The target is a DUF3862 domain-containing protein from Paenibacillus.

Target sequence: MVAERHLPRKQAHRPKKQATITKEEFNKIENGQTYEEVAKIIGGPGELVAEAGTKGEKSHTVGYMYKGEGSPGANANFAFQDGKLVTKAQFGLK

Starting minibinder sequence: SREARAFVRAYAREVFDEESLVAGPVEGEVEVGVPEDEADMYEVVRRIYDERRERIRALLRAQQ

The predicted pose of the binder on its target:
């Protein structure tokens, strides 16, 4: 008998269909926040699309893209340097 | 620096203009903070926007 009883499962629900960003969530995001804080506001990880510099150095920069709710192709992107948000942009979010 | 902000905003404008061709009138926003290293910020921002432009262009080609 497979021992399935009391197997601890994280029953975390995906917010909506997938981790997409809304305009309201975008407005809560502020430069200086960490990636972890940003991902928590949105409800999931973004797509890593760019990286420059060396991990552990102040110049280390990573860029993420999120699909968004809104117009066809709505999206947002974020760049973090030294673990802190330094740019945010959105196109077509609602 | 002001040069960094101007660069980012100019590049974002190009992406915004192209996005509007696919989706019609689209609102866009860009906010630039204060980086410790502008060169690595430029590199990442440029790559993000280049990637988005490529995806937009692929969508336009698929409509043909």
């Amino acid at each position: 008998m497979v021992a399935e009883r009391h197997l601890p499962r994280k029953q975390a629900h995906r917010p909506k269909k997938q981790a997409t960003i809304t305009k309201e969530e975008f407005n809560k995001i502020e430069n200086g926040q960490t990636y972890e804080e940003v991902a928590k506001i949105i409800g999931g990880p973004g797509e890593l699309v760019a990286e420059a510099g060396t991990k552990g150095e102040k110049s280390h920069t990573v860029g993420y893209m999120y699909k968004g709710e809104g117009s066809p192709g709505a999206n947002a992107n974020f760049a973090f340097q030294d673990g802190k948000l330094v740019t945010k942009a959105q196109f077509g979010l609602k | 620096s002001r040069e960094a902000r101007a660069f980012v905003r100019a590049y974002a404008r190009e992406v915004f203009d192209e996005e509007s061709l696919v989706a019609g009138p689209v609102e866009g926003e860009v906010e630039v903070g204060v980086p410790e290293d502008e060169a690595d910020m430029y590199e990442v921002v440029r790559r993000i926007y280049d990637e988005r432009r490529e995806r937009i262009r692929a969508l336009l080609r698929a409509q043909q």

Every structure and binding outcome here comes from computation, and none is measured.

If E36D and Y49D are made in the starting binder, does predicted binding suffer?

Result: Yes, it suffers, and the starting sequence remains the working design. Loop residue 36 keeps its backbone hydrogen bond to the target's Gln81, but the shorter aspartate lies near the target's Asp82, a like charge. On helix 2, Tyr49 grazes the target's Asn77 and Ala89, whereas Asp49 makes no lasting contact. Charge repulsion, loss of the ring, or both could be responsible.

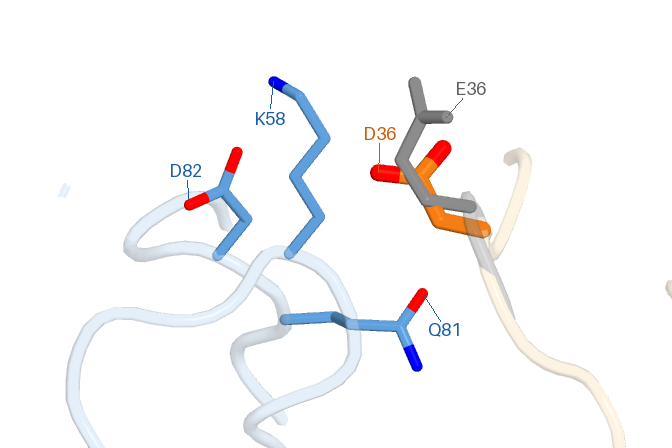
E36D near the target's Lys58, Gln81 and Asp82, with the old side chain gray, the new one orange and target residues blue. Dashes in these pictures mark polar contacts in a single prediction; the text follows the consensus of the predictions, so the two can differ.

How does D37P change predicted binding?

Result: It erodes it severely, and the mutant is dropped. Loop residue Asp37 rests against the target's Ser59 and hydrogen bonds through its backbone to Gln81. Pro37 only brushes Gln81, and the binder's nearby Glu36 and Asp40 also lose hydrogen bonds. Proline has no backbone NH and restricts the chain's shape, which probably explains the disruption.

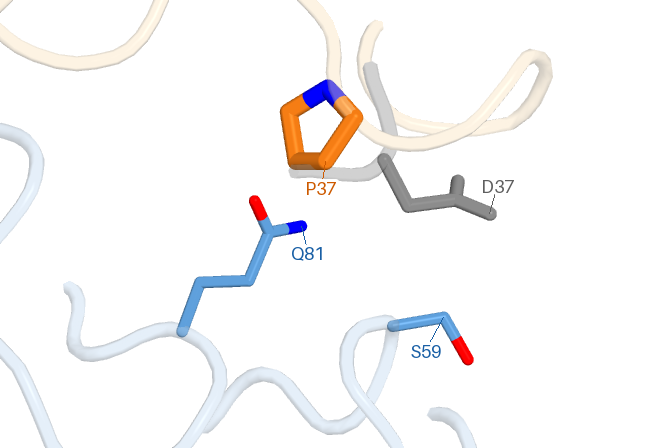
D37P with the target's Ser59 and Gln81.

Is the F16A mutant predicted to be better, worse or tied?

Result: Tied, so the working design is unchanged. Phe16 on helix 1 lies against the target's Phe91. Alanine keeps that contact and the binder's Ala12 joins in, although its Glu31 loses a salt bridge to the target's Lys88. An aromatic ring seems dispensable at position 16.

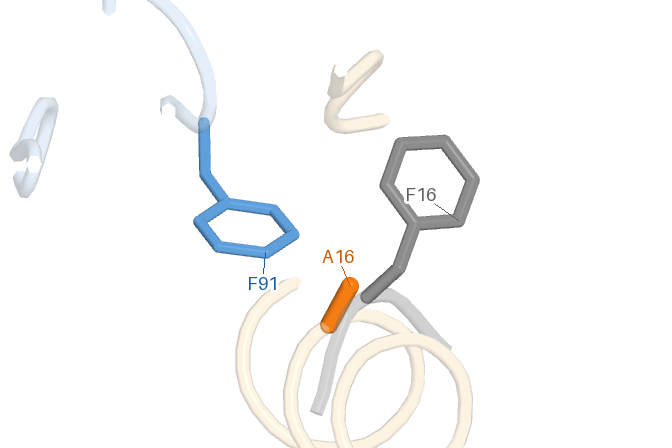
F16A with the target's Phe91.

Do D37A and R52N together improve predicted binding?

Result: Yes, and this mutant becomes the working design. Ala37 preserves the contact with the target's Ser59 and the backbone bond to Gln81, suggesting that the aspartate's charge is unnecessary. On helix 2, Arg52 touches the target's Met65 and Asn75 and bonds to the Gly73 backbone. The shorter Asn52 stays against Met65 and bonds to Asn75 instead, a natural pairing of amides. Helix 1 also picks up contacts with the target's Pro72, Gly73 and Phe91. Neither substitution can be credited alone.

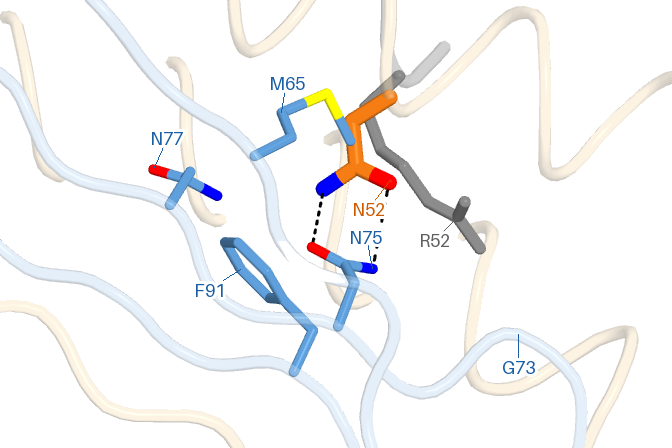
R52N with the target's Met65, Gly73, Asn75, Asn77 and Phe91.

Should V32E and Y49W go forward for affinity maturation?

Result: No, they are predicted to undermine binding badly. Val32, on the binder's strand, lightly touches the target's Asn31, Val86 and Thr87, while Tyr49 now sits against the target's Asn77, Ala89 and Phe91. Neither replacement holds a contact, the binder shifts, and helix 1 loses contacts with Phe91. Tryptophan may fit poorly in the tyrosine's place, or a charge may be unwelcome at position 32.

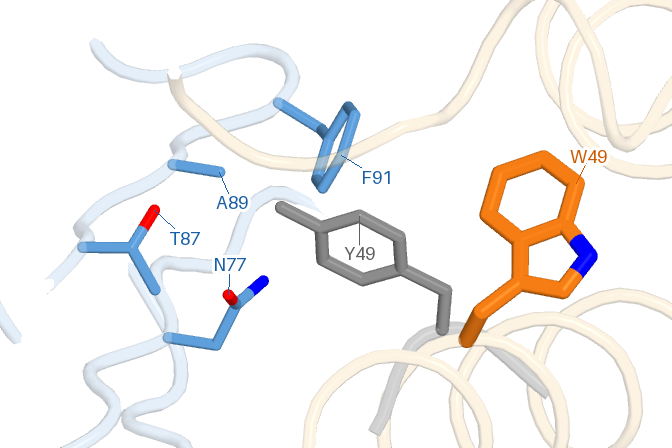
Y49W with the target's Asn77, Thr87, Ala89 and Phe91.

With F16M and E29F, would binding be expected to suffer?

Result: Yes, heavily, and the pair is discarded. Phe16 touches the target's Phe91. Strand residue Glu29 forms a salt bridge with the target's Lys23, lies against Phe26 and bonds to Gln90 through backbone and side chain. The mutant cannot be placed reliably, so its contacts are unknown. Since position 16 tolerates alanine, losing the glutamate is the likelier cause.

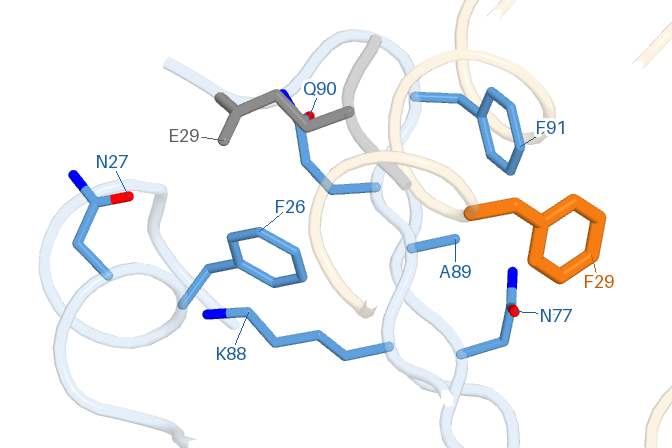
E29F overlaid on the earlier design's pose, with target residues including Phe26, Asn27 and Gln90.

What do E27L and I48F do to predicted binding?

Result: They weaken it greatly and are not kept. Loop residue Glu27 makes a salt bridge with the target's Lys23 and a backbone bond with Gly92. Ile48 on helix 2 nestles against the target's Val49, Gly63, Met65 and Asn77. No dependable binding arrangement emerges for the mutant. Leucine cannot pair with a lysine's charge, and phenylalanine may be too bulky for the isoleucine's site.

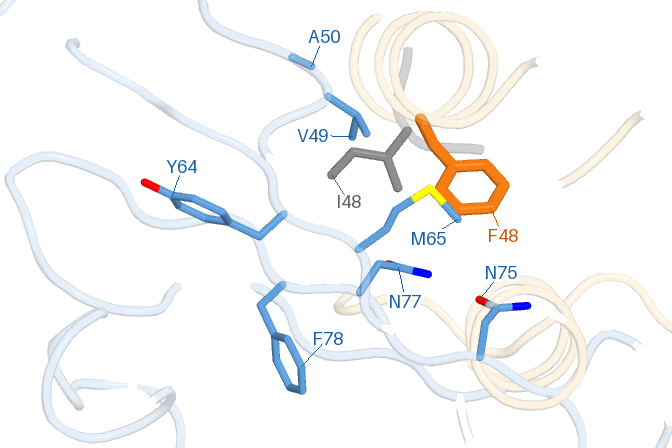
I48F overlaid on the earlier design's pose, with target residues including Val49, Met65 and Asn77.

Where does the A23F and E29S mutant fall in the predictions: better, worse or tied?

Result: Much worse, so the working design stands. Ala23 on helix 1 touches the target's Ser71, where a large ring might not fit. Serine at position 29 lacks the charge and reach that glutamate offers the target's Lys23. Both explanations are tentative, because the mutant's position on the target is uncertain.

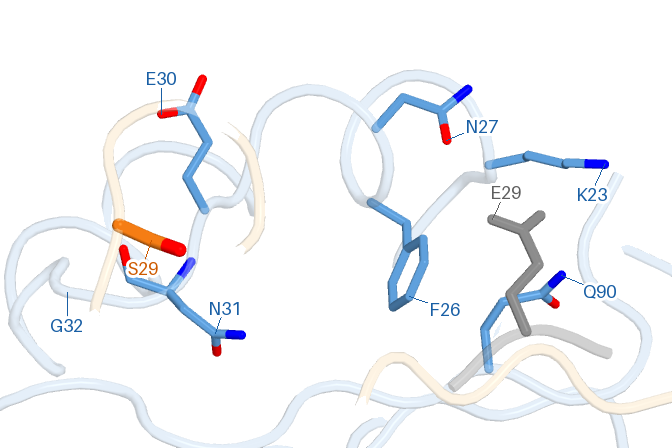
E29S overlaid on the earlier design's pose, with target residues including Lys23, Phe26 and Gln90.

Is binding predicted to improve with D40T and Y49V?

Result: No, it becomes far worse, and both are set aside. Asp40 on helix 2 touches the target's Ala52. Thr40 keeps that contact and adds hydrogen bonds to Ser59, Thr61 and Gln81. Val49, however, loses the tyrosine's contacts with the target's Asn77, Ala89 and Phe91, and helix 1 gives up contacts too. The missing ring may outweigh the new bonds, though the pair leaves this unresolved.

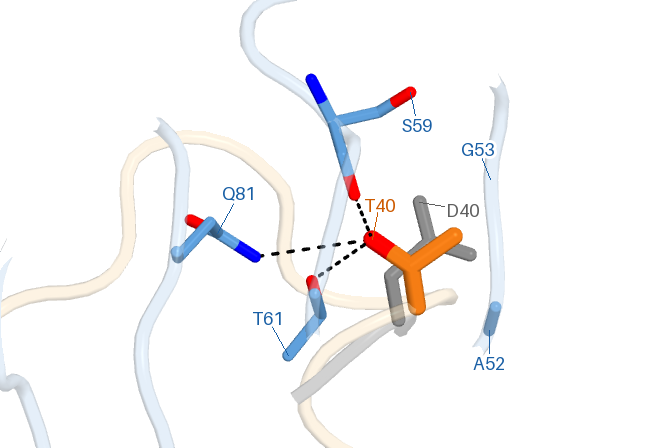
D40T with the target's Ala52, Gly53, Ser59, Thr61 and Gln81.

Do F16Y and E43N belong in the next design?

Result: No, predicted binding drops steeply. Phe16 meets the target's Phe91, and Glu43 on helix 2 meets the target's Ala52. The mutant has no trustworthy placement. Adding a hydroxyl and swapping an acid for a shorter amide look like modest changes, and the old contacts do not explain so large a loss.

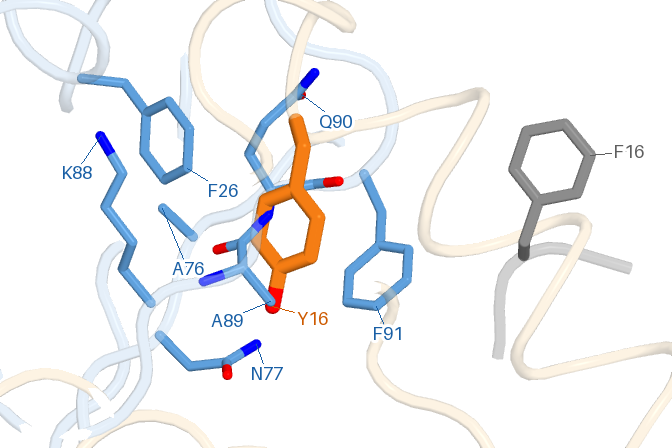
F16Y overlaid on the earlier design's pose, with target residues including Ala89, Gln90 and Phe91.

Would G33S and D40N harm predicted binding?

Result: Yes, greatly, so neither is retained. Gly33, just past the binder's strand, makes a backbone bond with the target's Val86, which Ser33 loses. Asn40 stays against the target's Ala52 and adds hydrogen bonds to Ser59, but the binder shifts and helix 1 loses contacts with Phe91. Glycine may allow a backbone shape that serine disfavors, although a cost from Asn40 cannot be excluded.

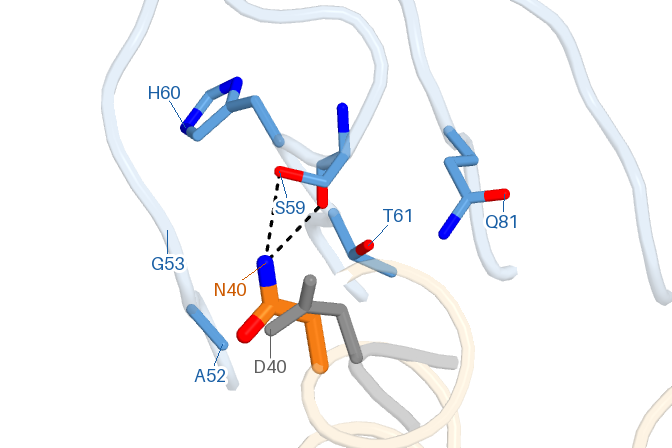
D40N with target residues including Ala52, Ser59, Thr61 and Gln81.

How is I48R expected to affect binding?

Result: It erodes it sharply, and Ile48 stays. The isoleucine fits against the target's Val49, Gly63, Met65 and Asn77, whereas the arginine mutant finds no convincing position. This lone substitution suggests that a long, charged side chain is unsuited to the largely nonpolar patch. A preference for something compact would also fit the earlier mutant carrying I48F.

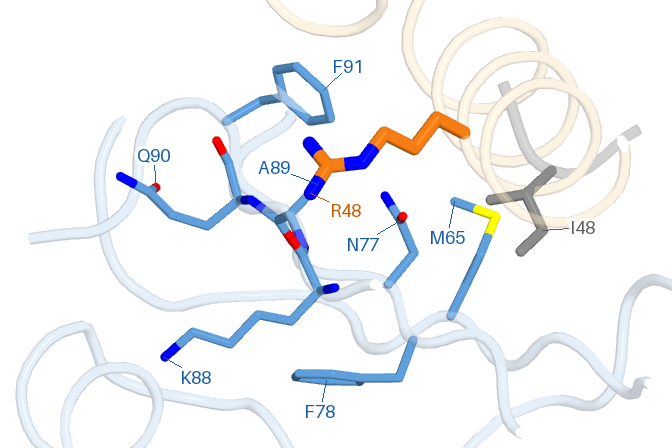
I48R overlaid on the earlier design's pose, with target residues including Met65, Asn77 and Phe91.

Which predicted label fits Y49F with R55E: better, worse or tie?

Result: Worse, by a wide margin, and the mutant is dropped. Tyr49 contacts the target's Asn77, Ala89 and Phe91, while Arg55 on helix 2 touches the target's Met65 and forms a salt bridge with Glu47. The new contacts cannot be established. Charge reversal opposite Glu47 is a plausible cause, but every mutant replacing Tyr49 fares worse, so its hydroxyl may matter too.

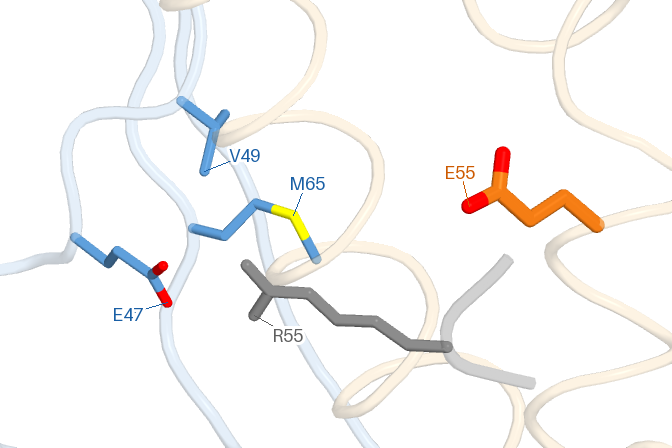
R55E overlaid on the earlier design's pose, with the target's Glu47, Val49 and Met65.

Does E27Y improve predicted binding?

Result: No, it makes it far worse, and Glu27 stays. Tyrosine keeps the backbone bond to the target's Gly92 but loses the salt bridge to Lys23, and helix 1 sheds contacts with the target's Pro72, Gly73 and Phe91. The negative charge appears important here, consistent with the earlier mutant carrying E27L.

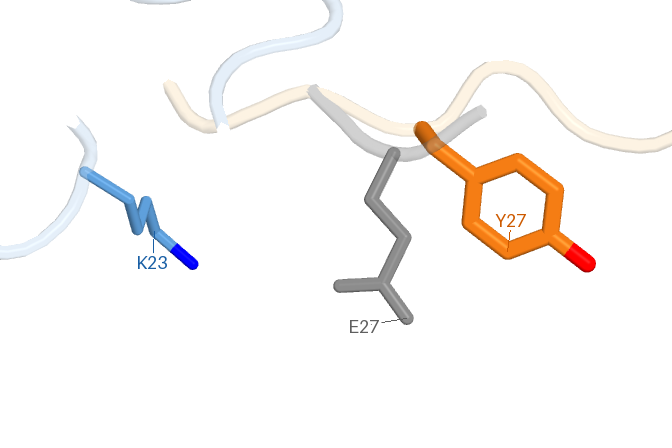
E27Y with the target's Lys23.

Should F16R and M41F be carried forward?

Result: Yes, they are predicted to boost binding, and this mutant becomes the working design. Arg16 retains the phenylalanine's contact with the target's Phe91. On helix 2, Met41 touches the target's Val86, while Phe41 covers both Val86 and Thr87. The broad ring may suit these methyl-bearing side chains, but neither substitution is tested alone. The gain comes even though the binder's Glu29 loses a hydrogen bond to the target's Gln90.

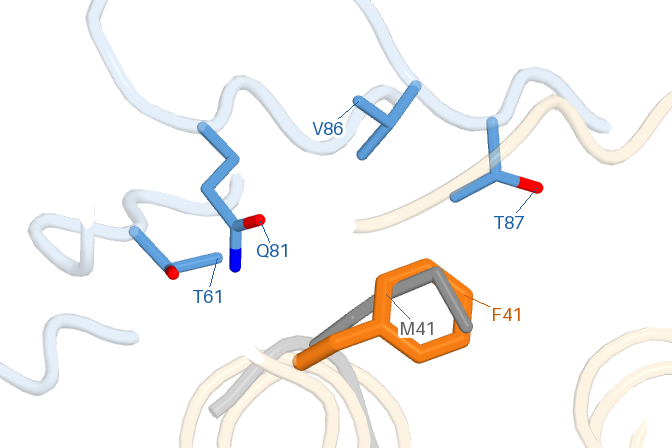
M41F with the target's Thr61, Gln81, Val86 and Thr87.

If E31F and G33V are introduced, does modelled binding suffer?

Result: Yes, severely, and the working design is unchanged. Strand residue Glu31 lies against the target's Lys88 and makes backbone bonds with Thr87 and Lys88, while Gly33 bonds to the target's Val86. The mutant cannot be positioned with confidence. Phenylalanine removes a negative charge beside a lysine, and branched valine may distort the backbone, as suspected for serine at position 33.

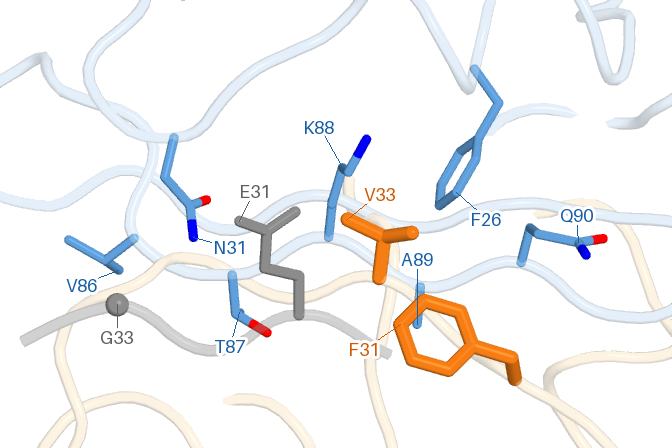
E31F and G33V overlaid on the earlier design's pose, with target residues including Val86, Thr87 and Lys88.

How do E29G and E31Y alter predicted binding?

Result: They erode it drastically and are left out. Glu29 pairs with the charge of the target's Lys23 and the backbone of Gln90, and Glu31 lies along Thr87 and Lys88. The mutant's placement is again unreliable. Both acids near the target's lysines are gone, and flexible glycine may also loosen the strand.

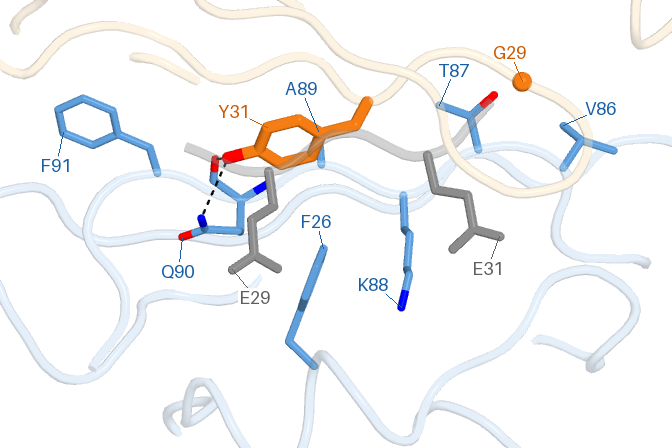
E31Y and E29G with target residues including Phe26, Thr87, Lys88 and Gln90.

Is E19L predicted to leave the binder better, worse or tied?

Result: Better, and the mutant becomes the working design. Glu19 on helix 1 only skims the target's loop from Ser71 to Ala74. Leu19 settles against the target's Gly73 and Phe91. As the only substitution, it earns the credit, probably because a nonpolar side chain suits the aromatic ring better than a loosely engaged acid does.

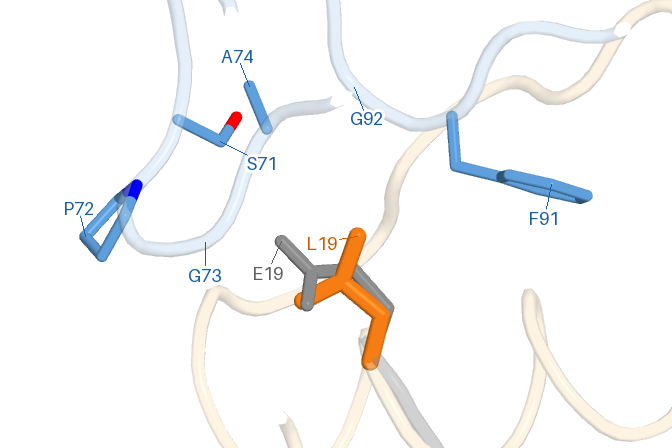
E19L with the target's Ser71, Pro72, Gly73, Ala74, Phe91 and Gly92.

The best design overall carries F16R, E19L, D37A, M41F and R52N. It is predicted to bind far better than the start, with a confidently modelled interface.

Final sequence: SREARAFVRAYAREVRDELSLVAGPVEGEVEVGVPEAEADFYEVVRRIYDENRERIRALLRAQQ

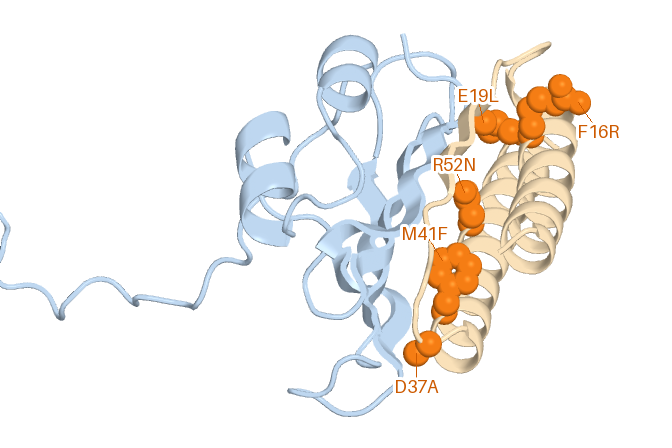
The whole final complex, with the target pale blue, the binder pale orange and side chains that differ from the start as orange spheres.

For this target, the predictions favor a binder whose strand and flanking loops bond backbone to backbone with the target's Val86, Lys88, Gln90 and Gly92. They favor glutamates at binder positions 27 and 29 facing the target's Lys23, another at 31 beside Lys88, and glycine at 33. The case is clearest for Glu27, since the others change only in pairs.

On the helices, they favor leucine at binder position 19 against the target's Phe91 and compact, nonpolar isoleucine at 48 against Gly63 and Asn77. With less certainty, they support Phe41 over the target's Val86 and Thr87, Tyr49 beside Phe91, Asn52 bonded to Asn75 and Arg55 opposite Glu47. Binder position 16 accepts alanine or arginine, and 37 accepts alanine.

The predictions argue against proline at 37, arginine at 48 and removing the acids that face the target's lysines. They also caution against trading established contacts for extra hydrogen bonds, since both mutants that add bonds at position 40 lose contacts elsewhere and fare far worse.